# Shaping a minibinder against a DarT domain

A leucine on a loop of the target, followed by an alanine and a valine, forms a nonpolar patch in a site otherwise rich in charged residues. The target is a DarT domain-containing protein from the Terrabacteria group, and the sequence shown may be one domain of it.

Target sequence: MIHADARGGEATRVFHFTHIDNLSTIAREGLHCDSTVQGNGLLLQEVGNQDIKELRRRRRVPVPPGGVVSDYVPFYFAPRSPMMFAIHKGKVPTYQKGCDDVVYLVSTLGQLRAAGQPVLLTDRNATLAVAAFATDAGDLRIDWDLMGEPIWKNTDEYPDRREKRMAECLVHRLVEPNGIRALVTKTQAVADRVGRLVGATWPVYVRGGWYF

Starting minibinder, 71 residues: MTEEEFKKEFREYFKLPKTLFVIVGWAETGSDAPEPTDEEEKEIFDKGFKLHWDHYQAGLLKGSPTDPYER

Here is the predicted structure of the unmutated complex.
């Protein structure tokens, strides 16, 4: 079940995904931005598209605190994103194992903001030239109803729906472990593995419907 | 910049990233969408170009697609 709860307020849920093999490091070190991970090898298993990551390392952030998009930890506003679908279909050249071992890290805008790191929002994927950036959702045209929809087809009436579905919450540099509220796995077997890796650090839920 | 100059920059932008281009095909079905044909790719390019050019003319995009910010 996917809802656009709170529609940009404090209770708005946000979703990051990563490989199960990365969870022990995240529990110990926190969830770091790509710029930091690249520099010191914190990530044991990458599931992201390398061409998109390279673009994010060059794409400037036009509002404070500035830098580049890869200086931020990204979250989507709903599960089953186009990027997760790309992993499901084997379209990420460096990771061909599907989504079974991918784990969601779930938080809210309010919890991320309370941690003291700057938080930015975008109205579409942050790598896109036409993406708008702001600190307040009221300054953007995020399509909250779209976040609950299963299909994001572009049409003549809505020619950038797919791009809008990839709207992001961006946390500068680092999310500490207490900035994450819960983990979600596709299956109970993976949830059991998560428990062995990180103990009681976070509650773990099974939501097969958040996967393809 | 002129429309022709902008289109040249957009053509380079459209090459990267390949995953964004492929996602358009998948977004239509949310499932096993076939790779786009050359004609479908041209339609995707033309619609993307129009969106970006309209943003540029409206002042919503401050620079070229490959360098979208002023200076």
């Amino acid at each position: 079940m996917i809802h656009a709860d709170a529609r940009g307020g404090e209770a708005t849920r946000v979703f990051h995904f990563t490989h199960i093999d990365n969870l022990s490091t995240i529990a110990r070190e926190g969830l770091h931005c790509d710029s930091t991970v690249q520099g010191n090898g914190l990530l044991l298993q990458e599931v992201g598209n390398q061409d998109i990551k390279e673009l994010r390392r060059r794409r400037r952030v036009p509002v404070p605190p500035g830098g580049v998009v890869s200086d931020y930890v990204p979250f989507y506003f709903a599960p089953r994103s186009p990027m997760m679908f790309a992993i499901h279909k084997g379209k990420v050249p460096t990771y061909q194992k599907g989504c079974d071992d991918v784990v969601y890290l779930v938080s809210t805008l309010g919890q991320l903001r309370a941690a003291g790191q700057p938080v930015l929002l975008t109205d579409r994927n942050a790598t896109l030239a036409v993406a708008a950036f702001a600190t307040d959702a009221g300054d953007l045209r995020i399509d909250w109803d779209l976040m609950g929809e299963p299909i994001w087809k572009n049409t003549d009436e809505y020619p950038d729906r797919r791009e809008k579905r990839m709207a992001e919450c961006l946390v500068h540099r680092l999310v500490e472990p207490n900035g994450i509220r819960a983990l979600v796995t596709k299956t109970q077997a993976v949830a059991d593995r998560v428990g062995r890796l990180v103990g009681a650090t976070w509650p773990v839920y099974v939501r097969g419907g958040w996967y393809f | 910049m002129t429309e022709e100059e902008f289109k040249k920059e957009f053509r380079e932008y459209f090459k990267l990233p390949k995953t964004l281009f492929v996602i358009v095909g998948w977004a239509e079905t949310g499932s096993d969408a076939p790779e786009p044909t050359d004609e479908e790719e041209k339609e995707i390019f033309d619609k993307g170009f129009k969106l970006h050019w309209d943003h540029y003319q409206a002042g919503l995009l401050k620079g070229s697609p490959t360098d979208p910010y002023e200076r």

All structures and outcomes are computed, not measured, and each effect reflects how a predicted interface scores. Every mutation is made in the binder, and each mutant is built on and compared with the best design so far, called the template.

## 1. Positions 28 and 69

What happens with lysine in place of Glu28 and phenylalanine in place of Tyr69, both in loops?

Result: The mutant is predicted to bind far more weakly. In the template, Glu28 lies against target Lys153, and Tyr69 against target Arg59 and Pro62, but the mutant cannot be placed reliably. A positive charge beside the target's lysine may be unfavorable, though its effect cannot be separated from the loss of the tyrosine hydroxyl.

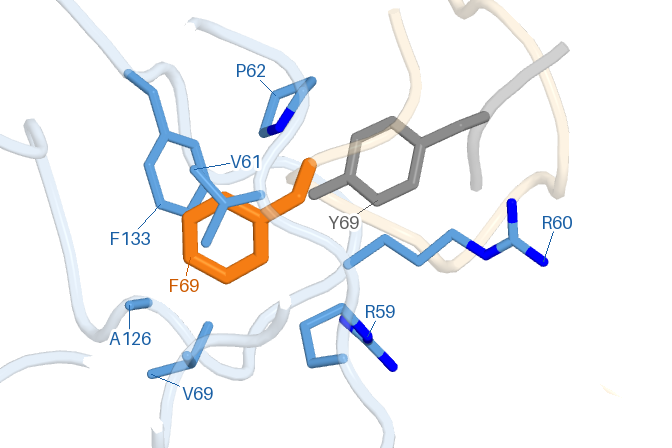
Phenylalanine (orange) in place of Tyr69 (gray), laid onto the template's pose, with target residues including Arg59 and Pro62 in blue. Only one of the repeated predictions is pictured each time, with dashes for its possible hydrogen bonds; the description keeps to bonds found in a majority of the models.

## 2. Positions 51 and 68

How does the binder fare with tryptophan in place of Leu51 in helix 2 and isoleucine in place of Pro68 in the final loop?

Result: It is far inferior by the score. Leu51 had rested on target Asp160, and Pro68 on target Arg59 and Ala129. Added bulk could crowd either spot, but there is no dependable pose to show which.

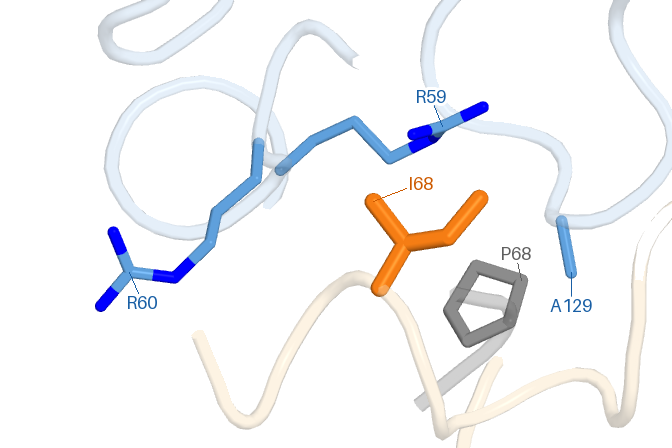
Isoleucine in place of Pro68, with target Arg59, Arg60 and Ala129.

## 3. Position 51

What does threonine in place of Leu51 do?

Result: This mutation is expected to reduce affinity sharply, and the binder's position becomes uncertain. Threonine is shorter than leucine and less suited to a helix, so it may lose the contact with target Asp160 or unsettle helix 2.

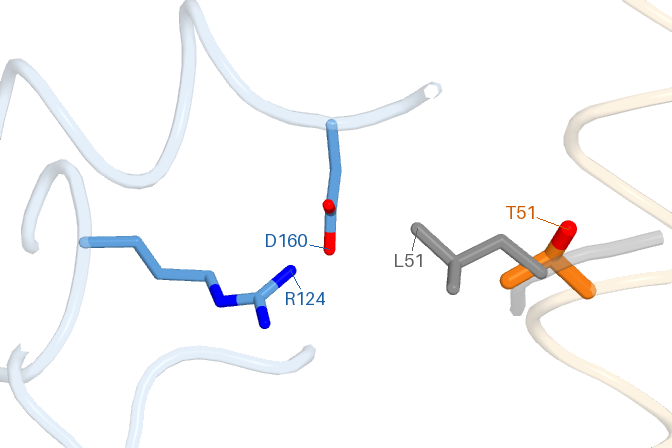
Threonine in place of Leu51, with target Arg124 and Asp160.

## 4. Positions 16 and 17

What follows from methionine in place of both Leu16 and Pro17 in helix 1?

Result: The mutant is predicted to bind more tightly and becomes the template. Leu16 only grazed target Arg58, whereas Met16 rests on target Leu55. Position 17 trades target Asp51 for target Leu55, Thr127 and Leu128, and the contact with target Lys91 passes from binder Trp26 to binder Ile23. Flexible nonpolar chains plausibly suit the two target leucines, and removing proline may steady the helix, but neither mutation can be credited alone.

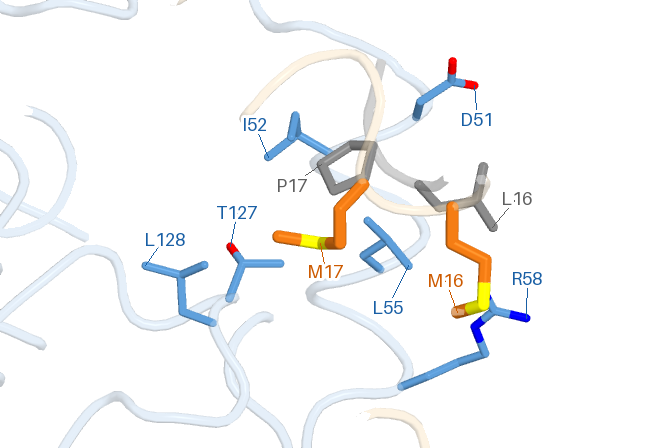
Methionines in place of Leu16 and Pro17, with target Asp51, Leu55, Arg58, Thr127 and Leu128.

## 5. Position 20

How does the interface respond to arginine in place of Leu20 in helix 1?

Result: The modelled interaction gets much weaker. Leu20 nestles among target Asn125, Leu128 and Met166, while the mutant has no trustworthy placement. A long, charged side chain probably fits poorly in this largely nonpolar spot, which also lies near target Arg162.

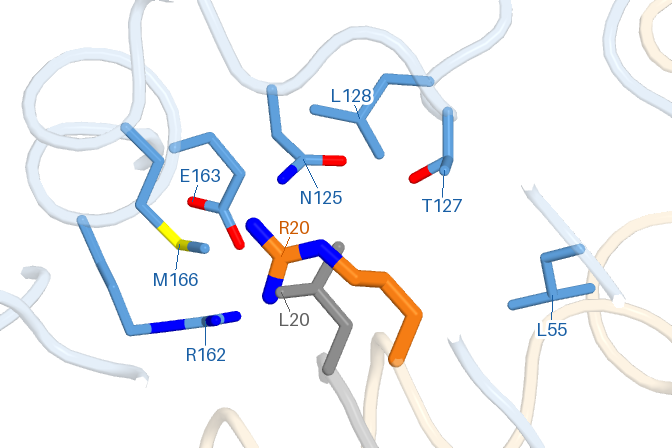
Arginine in place of Leu20, with target Asn125, Leu128, Arg162 and Met166.

## 6. Positions 25 and 47

What is the effect of lysine in place of Gly25 in a loop and arginine in place of Lys47 in helix 2?

Result: Predicted affinity is about the same, so the template stays. Position 25 still only brushes target Arg162. Arg47 keeps the salt bridge to target Asp156, as suits another positive side chain, and also reaches target Pro159. Binder Val24 loses touch with target Pro82.

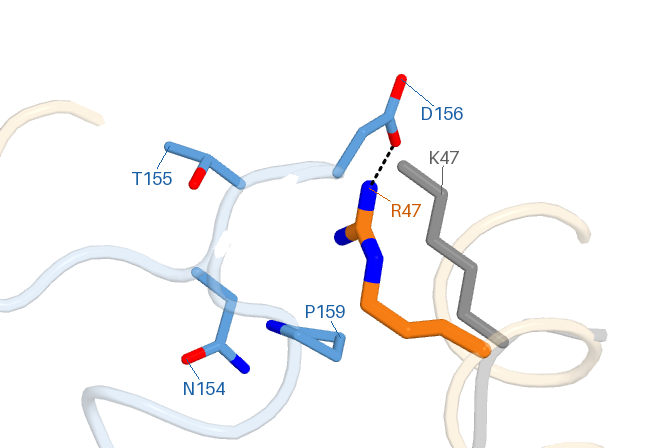
Arginine in place of Lys47, with target Asp156 and Pro159.

## 7. Position 20

What comes of isoleucine in place of Leu20?

Result: The mutant is level with the template by the score and is not kept. Ile20 retains target Asn125 and Met166, exchanges target Leu128 for Ile52, and hydrogen bonds through its backbone to target Arg162. Several other contacts rearrange as well. Set beside the arginine mutant, this suggests that nonpolar character and size matter more here than exact branching.

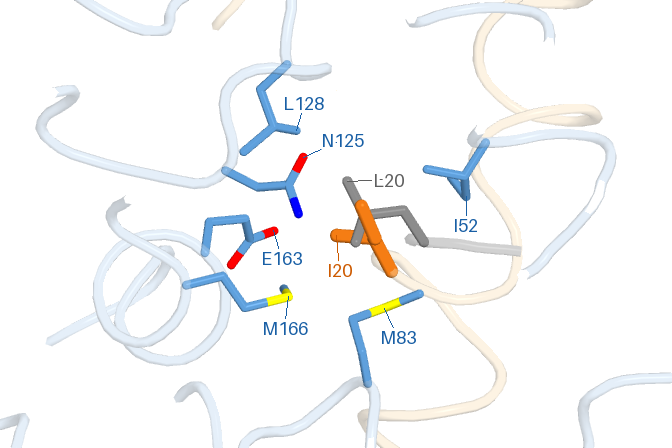
Isoleucine in place of Leu20, with target Ile52, Asn125, Leu128 and Met166.

## 8. Position 68

What does glycine in place of Pro68 do?

Result: This mutation is expected to enhance affinity greatly, and it joins the two methionines in the template. Proline's contacts with target Arg59 and Ala129 give way to a hydrogen bond between the backbones of Gly68 and target Arg60. The backbone of binder Asp67 also bonds to that arginine, and binder Thr19 gains a hydrogen bond to target Asp51. A few contacts lapse, including that of binder Tyr69 with target Pro62.

Proline has no backbone NH to donate and restricts the shape of the chain. Removing it probably lets this loop pair with the target's backbone.

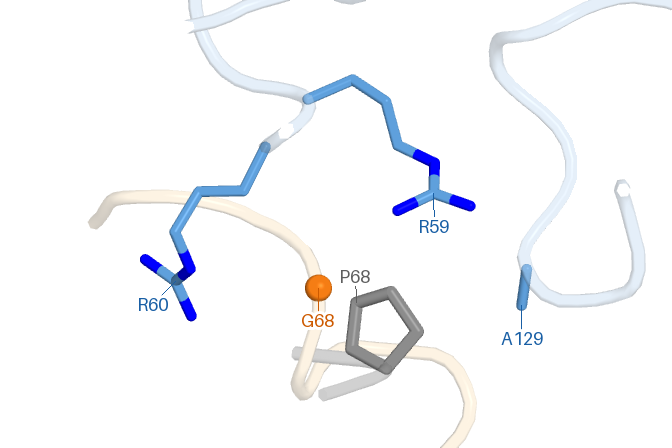
Glycine in place of Pro68, with target Arg59, Arg60 and Ala129.

## 9. Position 34

How does the binder fare with aspartate in place of Pro34, in the loop between the helices?

Result: The modelled interaction is essentially unchanged, and the template keeps its proline. Pro34 has no consistent partner, while Asp34 forms a salt bridge with target Lys91. Binder Tyr69 also trades target Leu55 for Ala129. The new ion pair may add little because water competes for both charges.

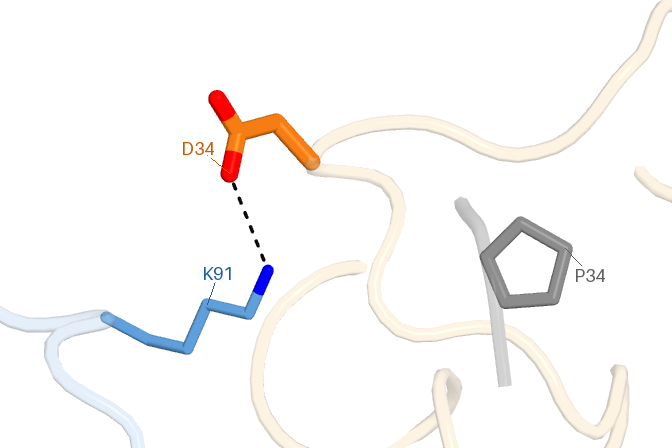
Aspartate in place of Pro34 near target Lys91, with the template laid onto the mutant's pose.

## 10. Positions 13 and 61

What happens with leucine in place of Tyr13 in helix 1 and arginine in place of Leu61 in the final loop?

Result: The mutant is predicted to bind much more weakly. Tyr13 lies against target Ala129 and hydrogen bonds to its backbone, but Leu13 hardly reaches it. Arg61 keeps leucine's contact with that alanine, bonds to its backbone and also touches target Val130. Losing the tyrosine is a plausible cause, although the two mutations are not tested separately.

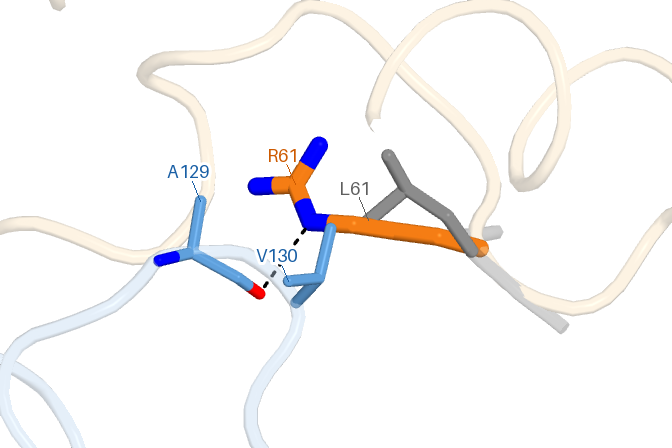
Arginine in place of Leu61, with target Ala129 and Val130.

## 11. Positions 21 and 69

What follows from aspartate in place of both Phe21 in helix 1 and Tyr69 in the final loop?

Result: The mutant is far inferior by the score, and it sits differently on the target. Phe21 had covered target Leu128, whereas Asp21 meets target Lys91. Tyr69 had touched target Leu55, Arg58 and Arg59 and bonded to the backbone of target Thr127, while Asp69 finds no lasting contact. Small charged groups probably cannot replace the broad surfaces of these rings, though the share of each mutation is unknown.

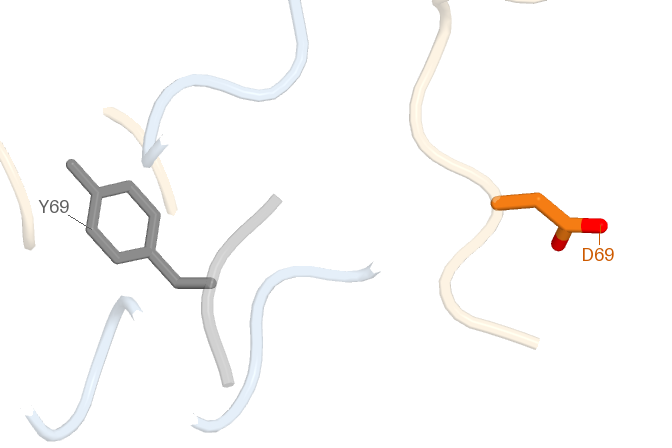
Aspartate in place of Tyr69, with the template laid onto the mutant's pose and no target residue close enough to draw.

## 12. Position 67

What is the effect of valine in place of Asp67 in the final loop?

Result: It is expected to reduce affinity greatly. The backbone hydrogen bond to target Arg60 disappears, and Val67 merely skims target Arg59. The binder shifts and makes some new contacts, but its Tyr13 no longer rests on target Ala129 and its Thr19 leaves target Asp51. Valine may favor a different backbone shape, and it also removes a negative charge near a run of target arginines.

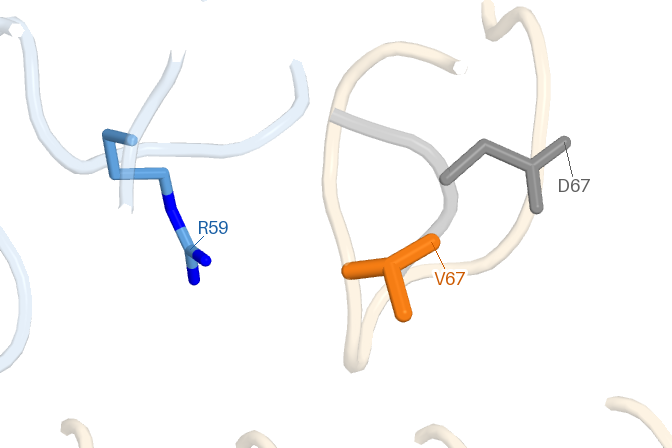
Valine in place of Asp67, with target Arg59.

## 13. Position 68

What comes of glutamine in place of Gly68?

Result: Predicted binding holds about steady, and glycine stays in the template. Gln68 keeps the backbone bond to target Arg60 and adds contacts with target Arg59 and Ala129, while binder Leu20 loses target Met166. Since a larger residue is tolerated, the earlier gain probably owes more to removing proline than to glycine's small size.

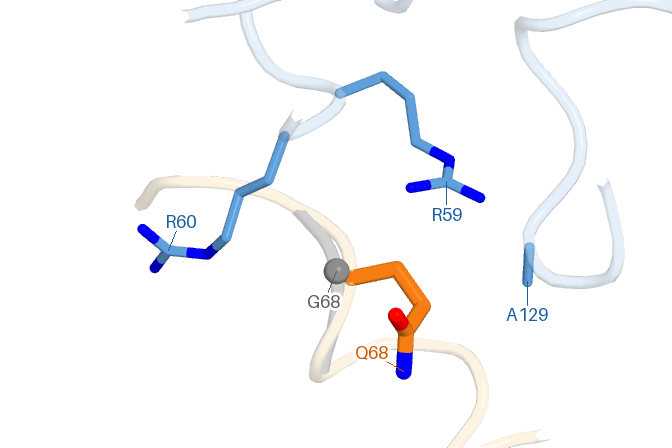
Glutamine in place of Gly68, with target Arg59, Arg60 and Ala129.

## 14. Positions 16 and 19

How does the binder fare with histidine in place of Met16 and alanine in place of Thr19, both in helix 1?

Result: The modelled interaction gets weaker. His16 still meets target Leu55. Ala19 touches target Asp51 but lacks threonine's hydrogen bond to it and its contact with target Ile52. Either those losses or histidine's greater polarity could be responsible, despite new contacts elsewhere with target Arg162 and Lys91.

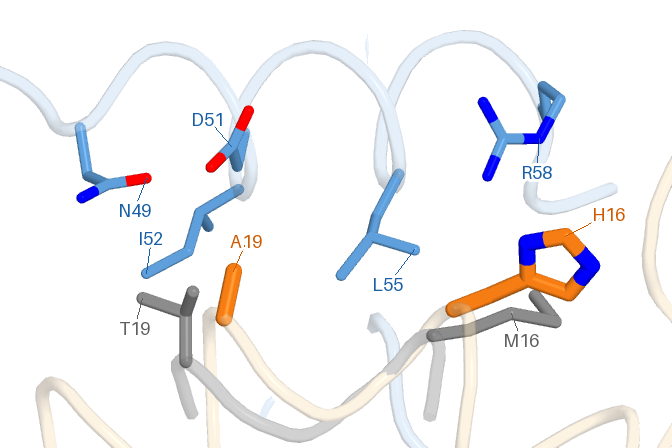
Histidine in place of Met16 and alanine in place of Thr19, with target Asp51, Ile52 and Leu55.

## 15. Position 23

What does leucine in place of Ile23 in helix 1 do?

Result: The two designs are about equal by the score, so the template stands. Ile23 only grazes target Lys91, and Leu23 has no regular partner, which suggests that this position contributes little in the current pose.

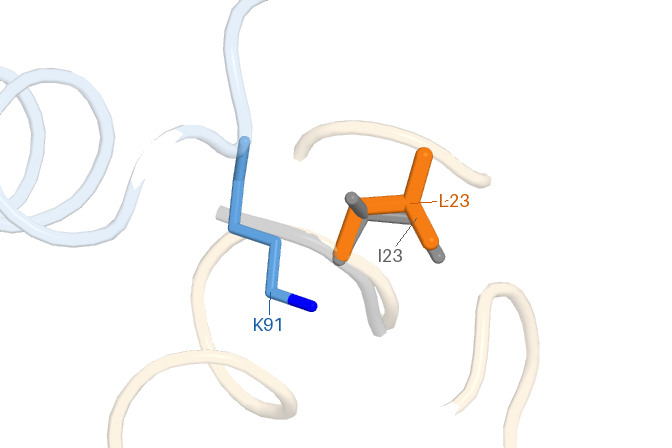
Leucine in place of Ile23, with target Lys91.

## 16. Positions 27 and 68

What happens with serine in place of Ala27 and alanine in place of Gly68, both in loops?

Result: Expected affinity hardly moves, and neither mutation is kept. Ser27 rests on target Phe85 as alanine did. Ala68 preserves the backbone bond to target Arg60 and touches target Arg59 and Ala129, much like glutamine. This again points to the backbone as the important part of position 68.

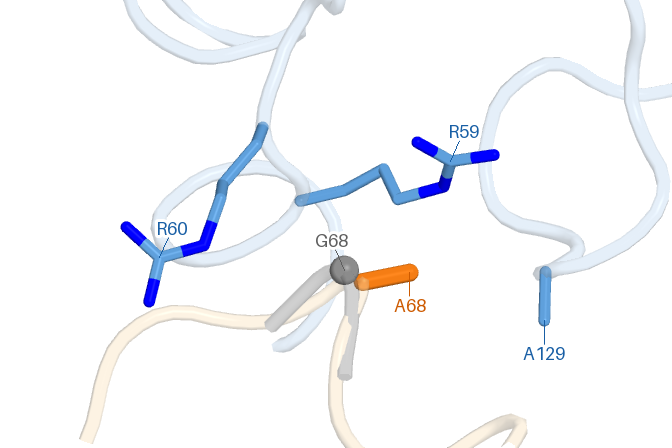
Alanine in place of Gly68, with target Arg59, Arg60 and Ala129.

## What does this target want from a binder?

The best design overall carries methionine in place of both Leu16 and Pro17, and glycine in place of Pro68. It is predicted to bind far more tightly than the starting design, and its interface is modelled with confidence.

Final sequence: MTEEEFKKEFREYFKMMKTLFVIVGWAETGSDAPEPTDEEEKEIFDKGFKLHWDHYQAGLLKGSPTDGYER

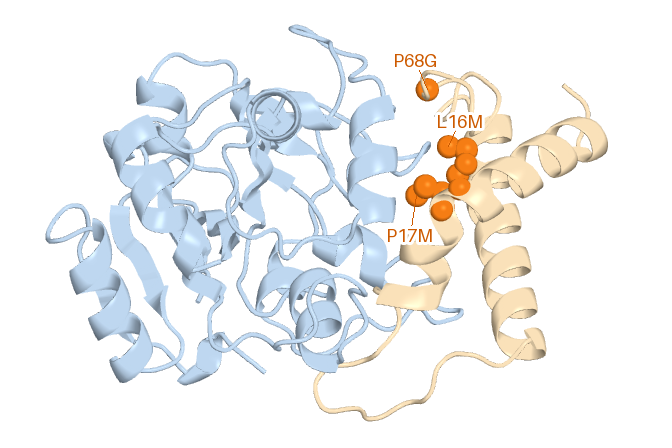
The whole final complex, with the target in pale blue, the binder in pale orange and the mutated positions 16, 17 and 68 as orange spheres.

Along helix 1, the predictions favor nonpolar side chains facing target Ile52, Leu55, Leu128 and Met166: the methionine pair at binder positions 16 and 17, and leucine or isoleucine at 20. They also favor keeping binder Tyr13, Thr19, Phe21 and Tyr69, which supply aromatic surface or hydrogen bonds, although each of these is tested only alongside another mutation.

In the final loop, the predictions favor a backbone that can hydrogen bond to target Arg60, with aspartate at binder position 67 and glycine, alanine or glutamine at 68. In helix 2 they favor leucine at 51 and accept lysine or arginine at 47, opposite target Asp156.

The clearest choices to avoid in the binder, by these predictions, are proline at 68, arginine at 20, threonine at 51 and valine at 67. An added contact alone, such as the salt bridge from position 34, need not improve predicted affinity.